A tyrosine on one strand of the target lies at the heart of this site, with two of the binder's helices meeting over its ring. The target is a TNase-like domain-containing protein from Alphaproteobacteria, and the site spans strands, loops and a helical face. The starting design is a 77-residue minibinder.

Target: MVLRIIYISLLLTTYVSADIKIRKQNDLYCYDGDTCYVTYKGKNDKVRLLELDTPEISNPKCEQEYALGIDARNFVNNLISEGVSIKFKTEYNRDFFGRILSYIIVDGENVSKKMVSNGLGVIYDRSNKKDWCE

Starting design: MSELRRRLAEKAEEYRRRVEAGENPSFASGQRLLFDQFDPNPSPEDRELQKELMDLFERYMSAPPEELAEAALEFLQ

Every complex here is a model, and every outcome is computed from those models rather than measured. Each round mutates the binder and is compared with the baseline, the best design so far.

## Round 1: R32, F38 and M61

The mutations are R32->K, F38->L and M61->L. R32 hydrogen-bonds to the backbone of target Q25 and L28 and lies against Y29. F38 touches target R73, and M61 rests on target Y37, N44, D45 and K46.

The variant is predicted to bind worse. K32 keeps only target Y29, L38 merely grazes R73, and L61 loses D45. These small losses may add up.

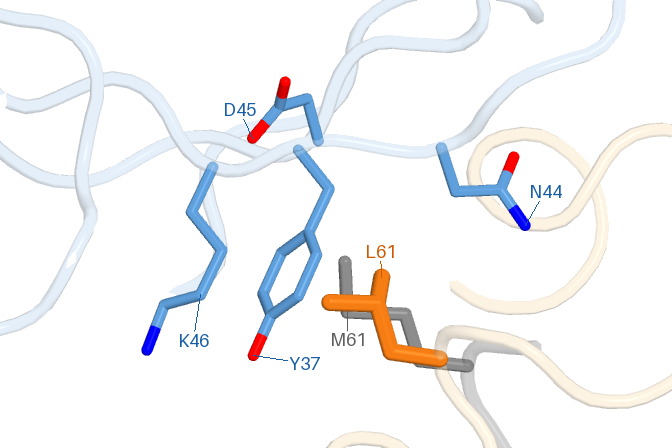
M61->L beside target Y37, N44, D45 and K46, with the old side chain gray, the new one orange and target residues blue. Each close-up shows one of several predicted models, with close polar atoms joined by dashes; the text counts only contacts that most of the models share.

## Round 2: F35 and M61

F35->W alters the ring against target Y29 and Y31, while M61->Y replaces the methionine beside target Y37 and N44 through K46.

The modelled interface deteriorates sharply. W35 keeps both tyrosines and Y61 loses only target D45, so the contacts explain little. The larger rings may fit awkwardly.

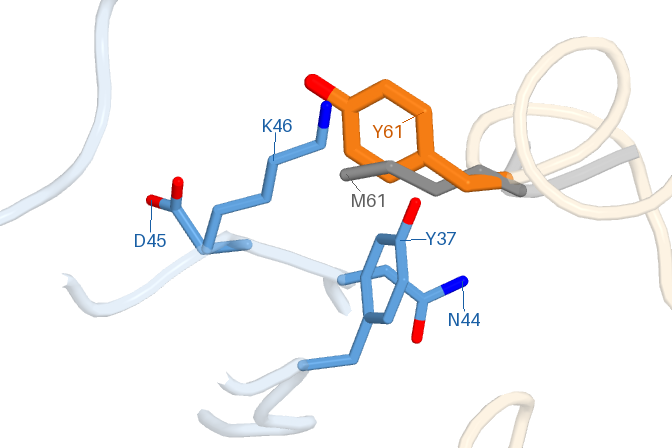
M61->Y with target Y37, N44, D45 and K46.

## Round 3: A28, S29 and E58

This round combines A28->P, S29->E and E58->D. A28 touches target D27, L28 and Y29, and S29 makes a backbone hydrogen bond with target N26. E58 hydrogen-bonds to target Y37 and forms a salt bridge with K46.

The combination is predicted to bind better and becomes the baseline. P28 additionally reaches target Y37 and V38, E29 adds a salt bridge to K24, and D58 keeps both bonds. The proline's wider packing and the new charge pair plausibly outweigh losses elsewhere, including the bond from binder D36 to target Y29.

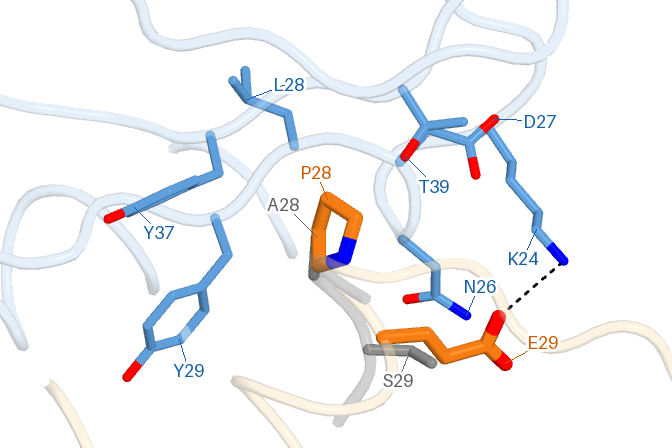
A28->P and S29->E among target K24, N26, D27, L28, Y29, Y37 and T39.

## Round 4: F27 and R32

F27->R changes the ring lying on target Y37 and N44. R32->N shortens the side chain that reaches the target's L28 backbone and Y29.

The pair is predicted to be strongly deleterious, and the model cannot place the binder reliably. A charge may be a poor substitute for aromatic packing, and asparagine may be too short to reach the backbone.

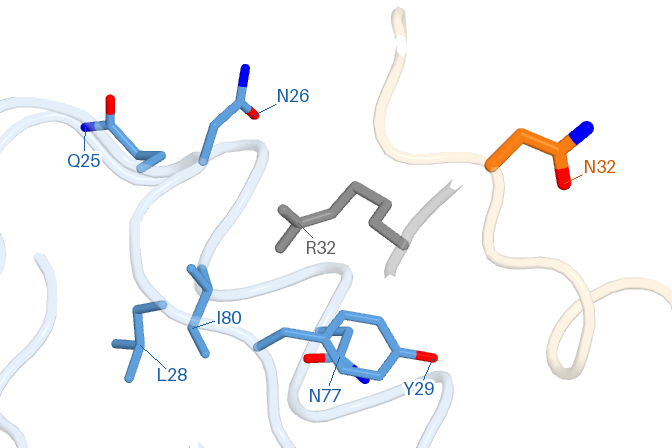
R32->N laid onto the earlier pose, near target Q25, N26, L28 and Y29.

## Round 5: E29 and M61

E29->D shortens the acid that contacts target K24 and N26. M61->K puts a positive charge in place of the methionine beside target Y37 and K46.

Predicted binding is much worse. The binder shifts, and neither new residue holds a steady contact. Repulsion between binder K61 and target K46 is one possible cause.

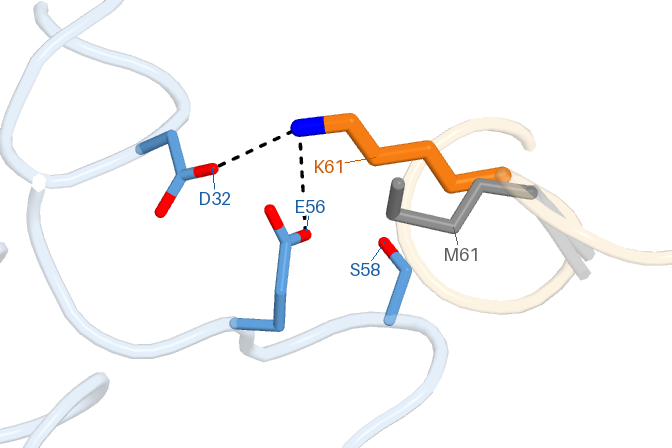
M61->K with the old binder laid onto the new pose, near target D32, E56 and S58.

## Round 6: S26, E29 and R32

The mutations are S26->A, E29->M and R32->K. S26 hydrogen-bonds to target N26 and D27, E29 pairs with target K24, and R32 bonds to the target's L28 backbone.

This variant underperforms badly in silico. All those bonds disappear, and binder P28 comes away from target Y29, Y37 and V38. Removing neighboring polar anchors together probably loosens the start of the second helix.

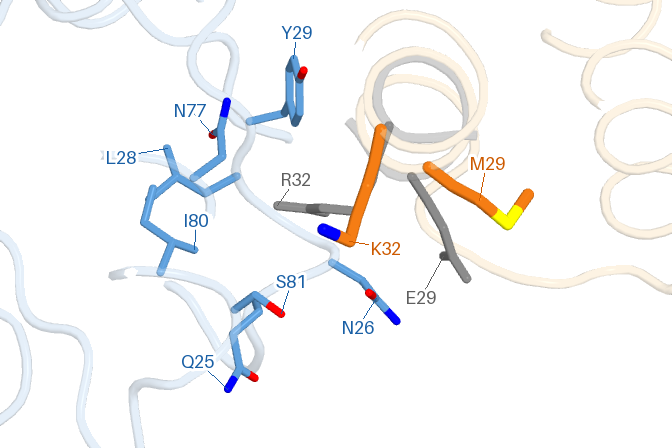
R32->K and E29->M near target Q25, N26, L28 and Y29.

## Round 7: R32, F38 and D39

R32->T comes with F38->E and D39->M. R32 contacts target L28 and Y29, F38 lies against target R73, and D39 has no regular partner.

The set is predicted to diminish binding greatly, leaving no dependable pose. Threonine likely lacks arginine's reach, though the two loop mutations could also be responsible.

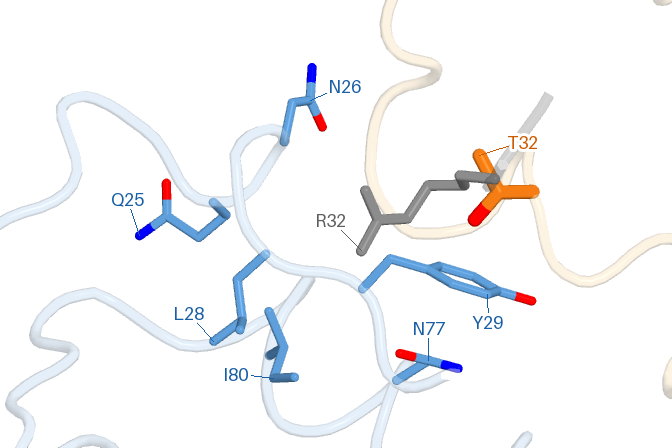
R32->T laid onto the earlier pose, near target Q25, N26, L28 and Y29.

## Round 8: R5 and P42

R5->Q alters a first-helix residue that makes no lasting target contact. P42->A replaces a loop proline resting on target Y66.

The modelled interface improves, and both mutations enter the baseline. Q5 stays clear of the target and A42 still touches Y66. Elsewhere, the backbone of binder F35 bonds to target R73, binder D36 regains target Y29, and binder P40 reaches target A67. A more flexible loop may settle closer, although neither mutation is tested alone.

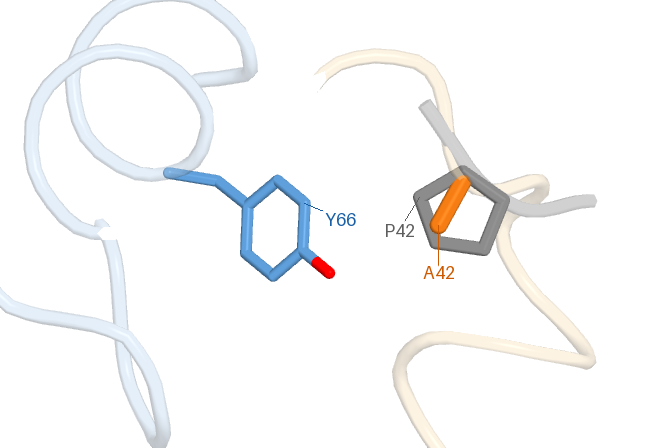
P42->A against target Y66.

## Round 9: F35, R47 and D58

This round makes F35->Y, R47->A and D58->S. F35 contacts target Y29 and R73, R47 leans on target Y66, and D58 bonds to target Y37 and K46.

The variant is predicted to bind far worse. Y35 keeps its partners and adds target Y31, and A47 still touches Y66, but S58 only brushes Y37 and K46. Losing the carboxylate's hydrogen bond and salt bridge is the likeliest explanation.

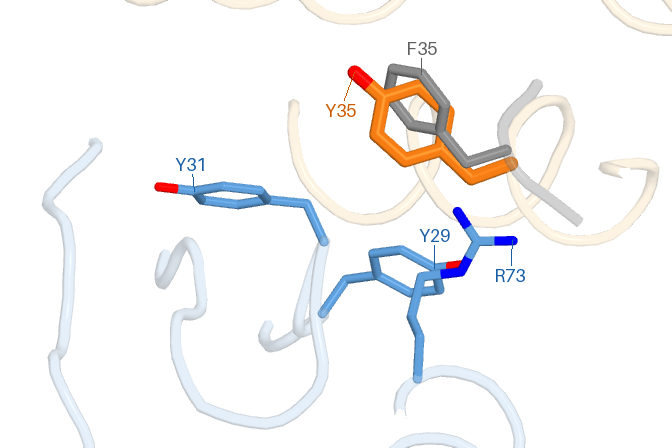
F35->Y with target Y29, Y31 and R73.

## Round 10: R32 and P40

R32->S replaces the arginine at target L28 and Y29, and P40->Y replaces the proline against target A67 and I70.

The effect is predicted to be severely deleterious, with no trustworthy placement of the binder. Again a short residue at binder position 32 accompanies a large loss, but tyrosine may also crowd the target's helix.

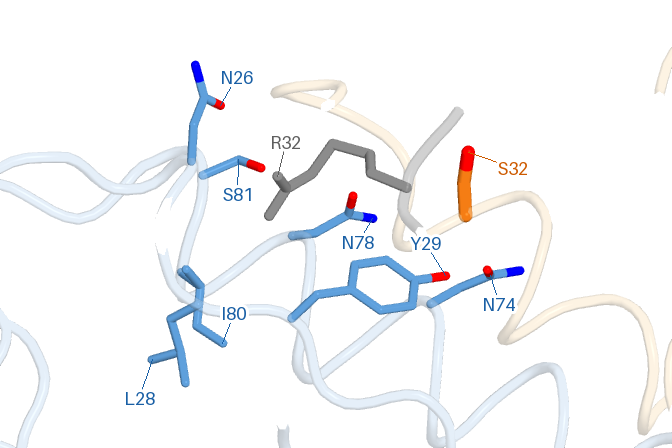
R32->S laid onto the earlier pose, near target N26, L28, Y29 and S81.

## Round 11: F35, F38 and Q50

The mutations are F35->D, F38->L and Q50->I. F35 lies on target Y29, F38 skims target Y66, I70 and R73, and Q50 hydrogen-bonds to target Y66 and R73.

Predicted binding falls steeply, and the pose becomes uncertain. The chemistry seems inverted, with a charge facing an aromatic patch and a hydrocarbon facing hydrogen-bonding groups.

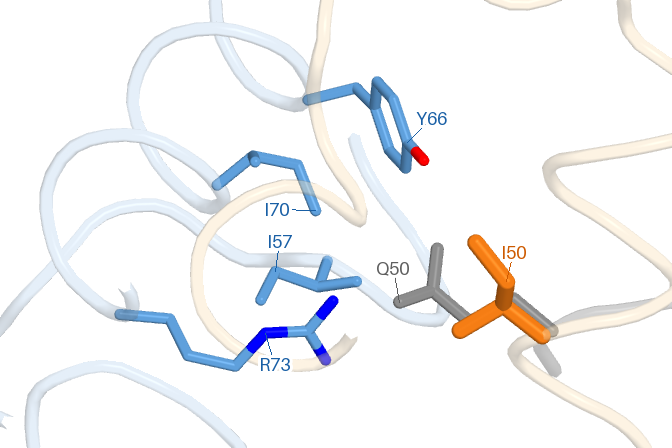
Q50->I laid onto the earlier pose, near target I57, Y66, I70 and R73.

## Round 12: Q31 and Q50

Q31->A trims the side chain lying between target Y29 and Y37. Q50->D turns the amide bonded to target Y66 and R73 into an acid.

The pair is predicted to boost binding and is carried forward. D50 keeps the bond to target Y66, forms a salt bridge with R73 and touches I57. A31 retains both tyrosines, while binder F57 now meets target Y37. Charge pairing and a closer fit around alanine may both contribute.

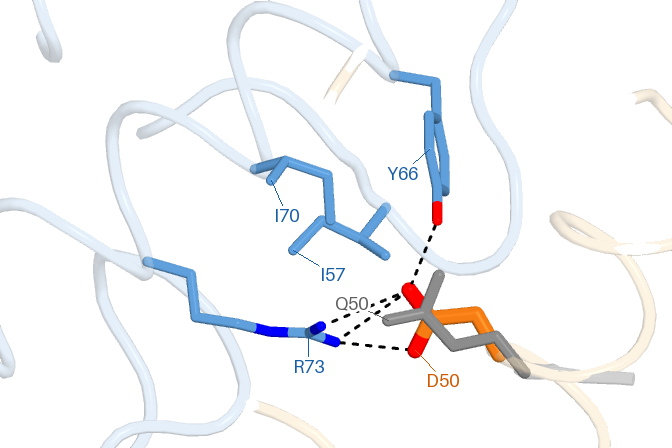
Q50->D with target I57, Y66, I70 and R73.

## Round 13: F27, A42 and R47

F27->L is combined with A42->Q and R47->D. F27 covers target Y37 and N44, A42 touches target Y66, and R47 contacts Y66 while forming a salt bridge with target E63.

The variant underperforms by a wide margin in silico, and no convincing complex emerges. Aspartate could repel target E63, and glutamine may be too large beside Y66.

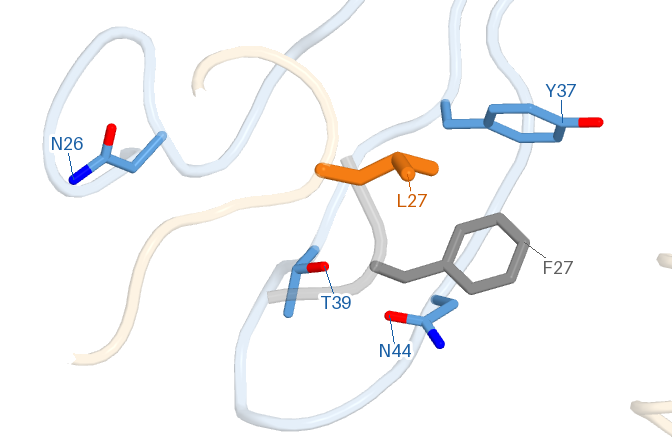
F27->L laid onto the earlier pose, near target N26, Y37, T39 and N44.

## Round 14: F27, E29 and M54

Here F27->L joins E29->D and M54->F. F27 contacts target Y37 and N44, E29 now touches only target N26, and M54 lies on target Y31 and I57.

The result is predicted to be neutral, so the baseline stands. L27 and D29 keep the same partners, while F54 trades target I57 for Y37 and S58. This suggests that the other mutations drove the losses in rounds 5 and 13.

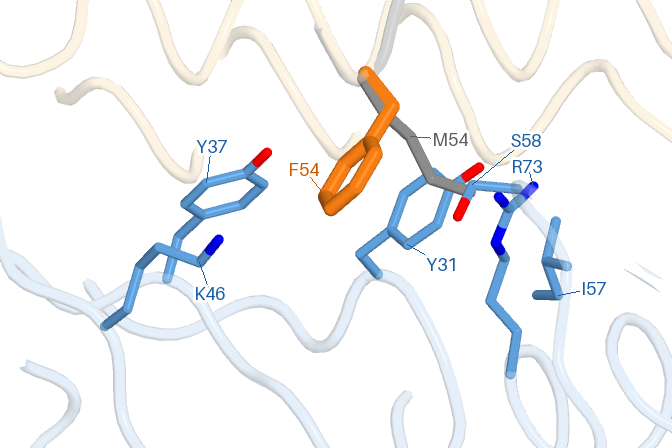
M54->F with target Y31, Y37, K46, I57, S58 and R73.

## Round 15: F27, A31 and A42

The mutations are F27->N, at target Y37 and N44; A31->L, at target Y29 and Y37; and A42->L, at target Y66.

The modelled interface deteriorates markedly. N27 loses target Y37, L31 keeps both tyrosines, and L42 hardly reaches Y66. Binder S26 and F35 also lose hydrogen bonds, perhaps because the leucines prop the surfaces apart.

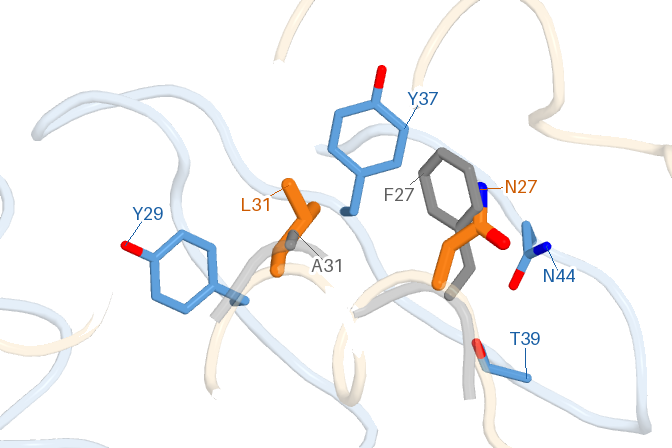
F27->N and A31->L near target Y29, Y37, T39 and N44.

## Round 16: R32 and K51

R32->K is paired with K51->R. In this baseline R32 lies on target Y29 and bonds to S81 and the backbone of Q25 and L28. K51 touches target S58.

Predicted binding is about the same, and neither mutation is kept. K32 retains only target Y29, and R51 stays on S58. A long, positive side chain at binder position 32 may therefore matter more than arginine's particular hydrogen bonds.

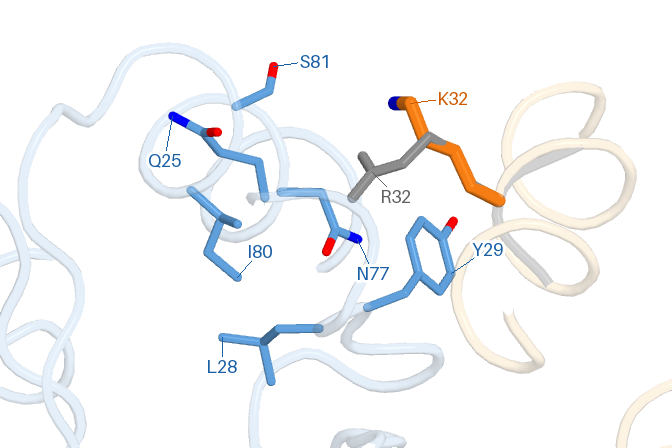
R32->K near target Q25, L28, Y29 and S81.

## Round 17: F27 and P40

F27->N replaces the ring on target Y37 and N44, and P40->L replaces the proline on target A67 and I70.

The variant is predicted to bind worse. L40 keeps both partners, but N27 again misses target Y37, and binder D50 loses target I57 and Y66. Since leucine preserves the Y37 contact in round 14, binder position 27 appears to need a hydrophobic side chain.

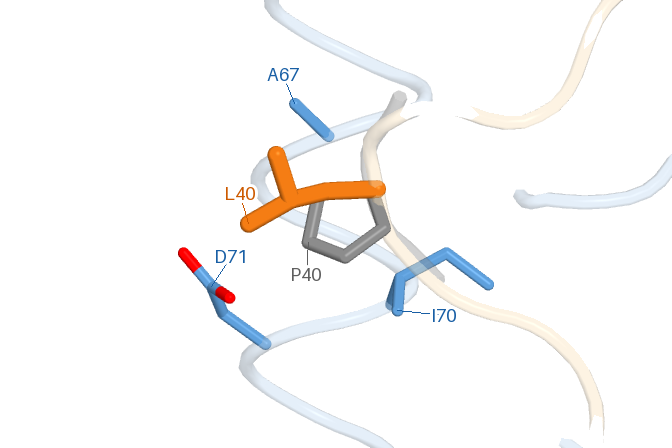
P40->L with target A67, I70 and D71.

## Round 18: R47 and M61

R47->I replaces the arginine contacting target E63 and Y66. M61->I replaces the methionine on target Y37, D45 and K46, whose backbone bonds to N44.

The pair is predicted to be neutral and is not adopted. I47 gives up the salt bridge but touches target P60 and Y66, and I61 preserves the methionine's contacts. The E63 pairing seems dispensable when packing remains.

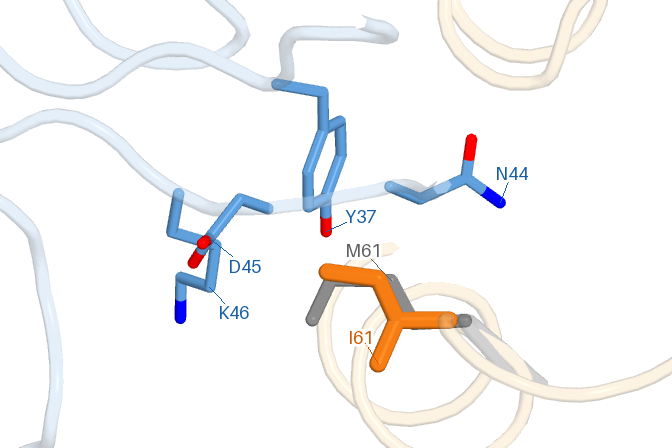
M61->I with target Y37, N44, D45 and K46.

## What the target asks of a binder

The best design is the baseline from round 12, carrying R5->Q, A28->P, S29->E, Q31->A, P42->A, Q50->D and E58->D. It is predicted to bind far better than the start, with a confidently modelled interface.

Final design: MSELQRRLAEKAEEYRRRVEAGENPSFPEGARLLFDQFDPNASPEDRELDKELMDLFDRYMSAPPEELAEAALEFLQ

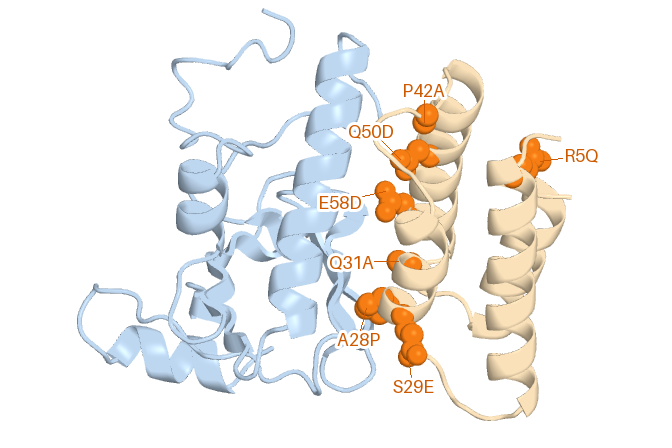
The whole final complex, with the target pale blue, the binder pale orange and side chains that differ from the start as orange spheres.

Because mutations come in groups, preferences at single positions are inferences. Over target Y29, Y31 and Y37, the predictions favor a close nonpolar fit from the binder: phenylalanine or leucine at 27, proline at 28, alanine at 31, phenylalanine at 35, and methionine or isoleucine at 61. Against the target's helix, they favor compact binder residues, with proline at 40 and alanine at 42.

Around this packing, they favor acids at binder positions 50 and 58, facing target R73 and K46, and arginine or lysine at 32, lying along target Y29. Binder S26 supplies a hydrogen bond to the target's N26 backbone.

The predictions disfavor binder variants with short side chains at 32, polar or charged ones at 27 and 35, or added bulk at 31, 35, 40, 42 and 61. Like charges placed beside target K46 or E63 also look best avoided.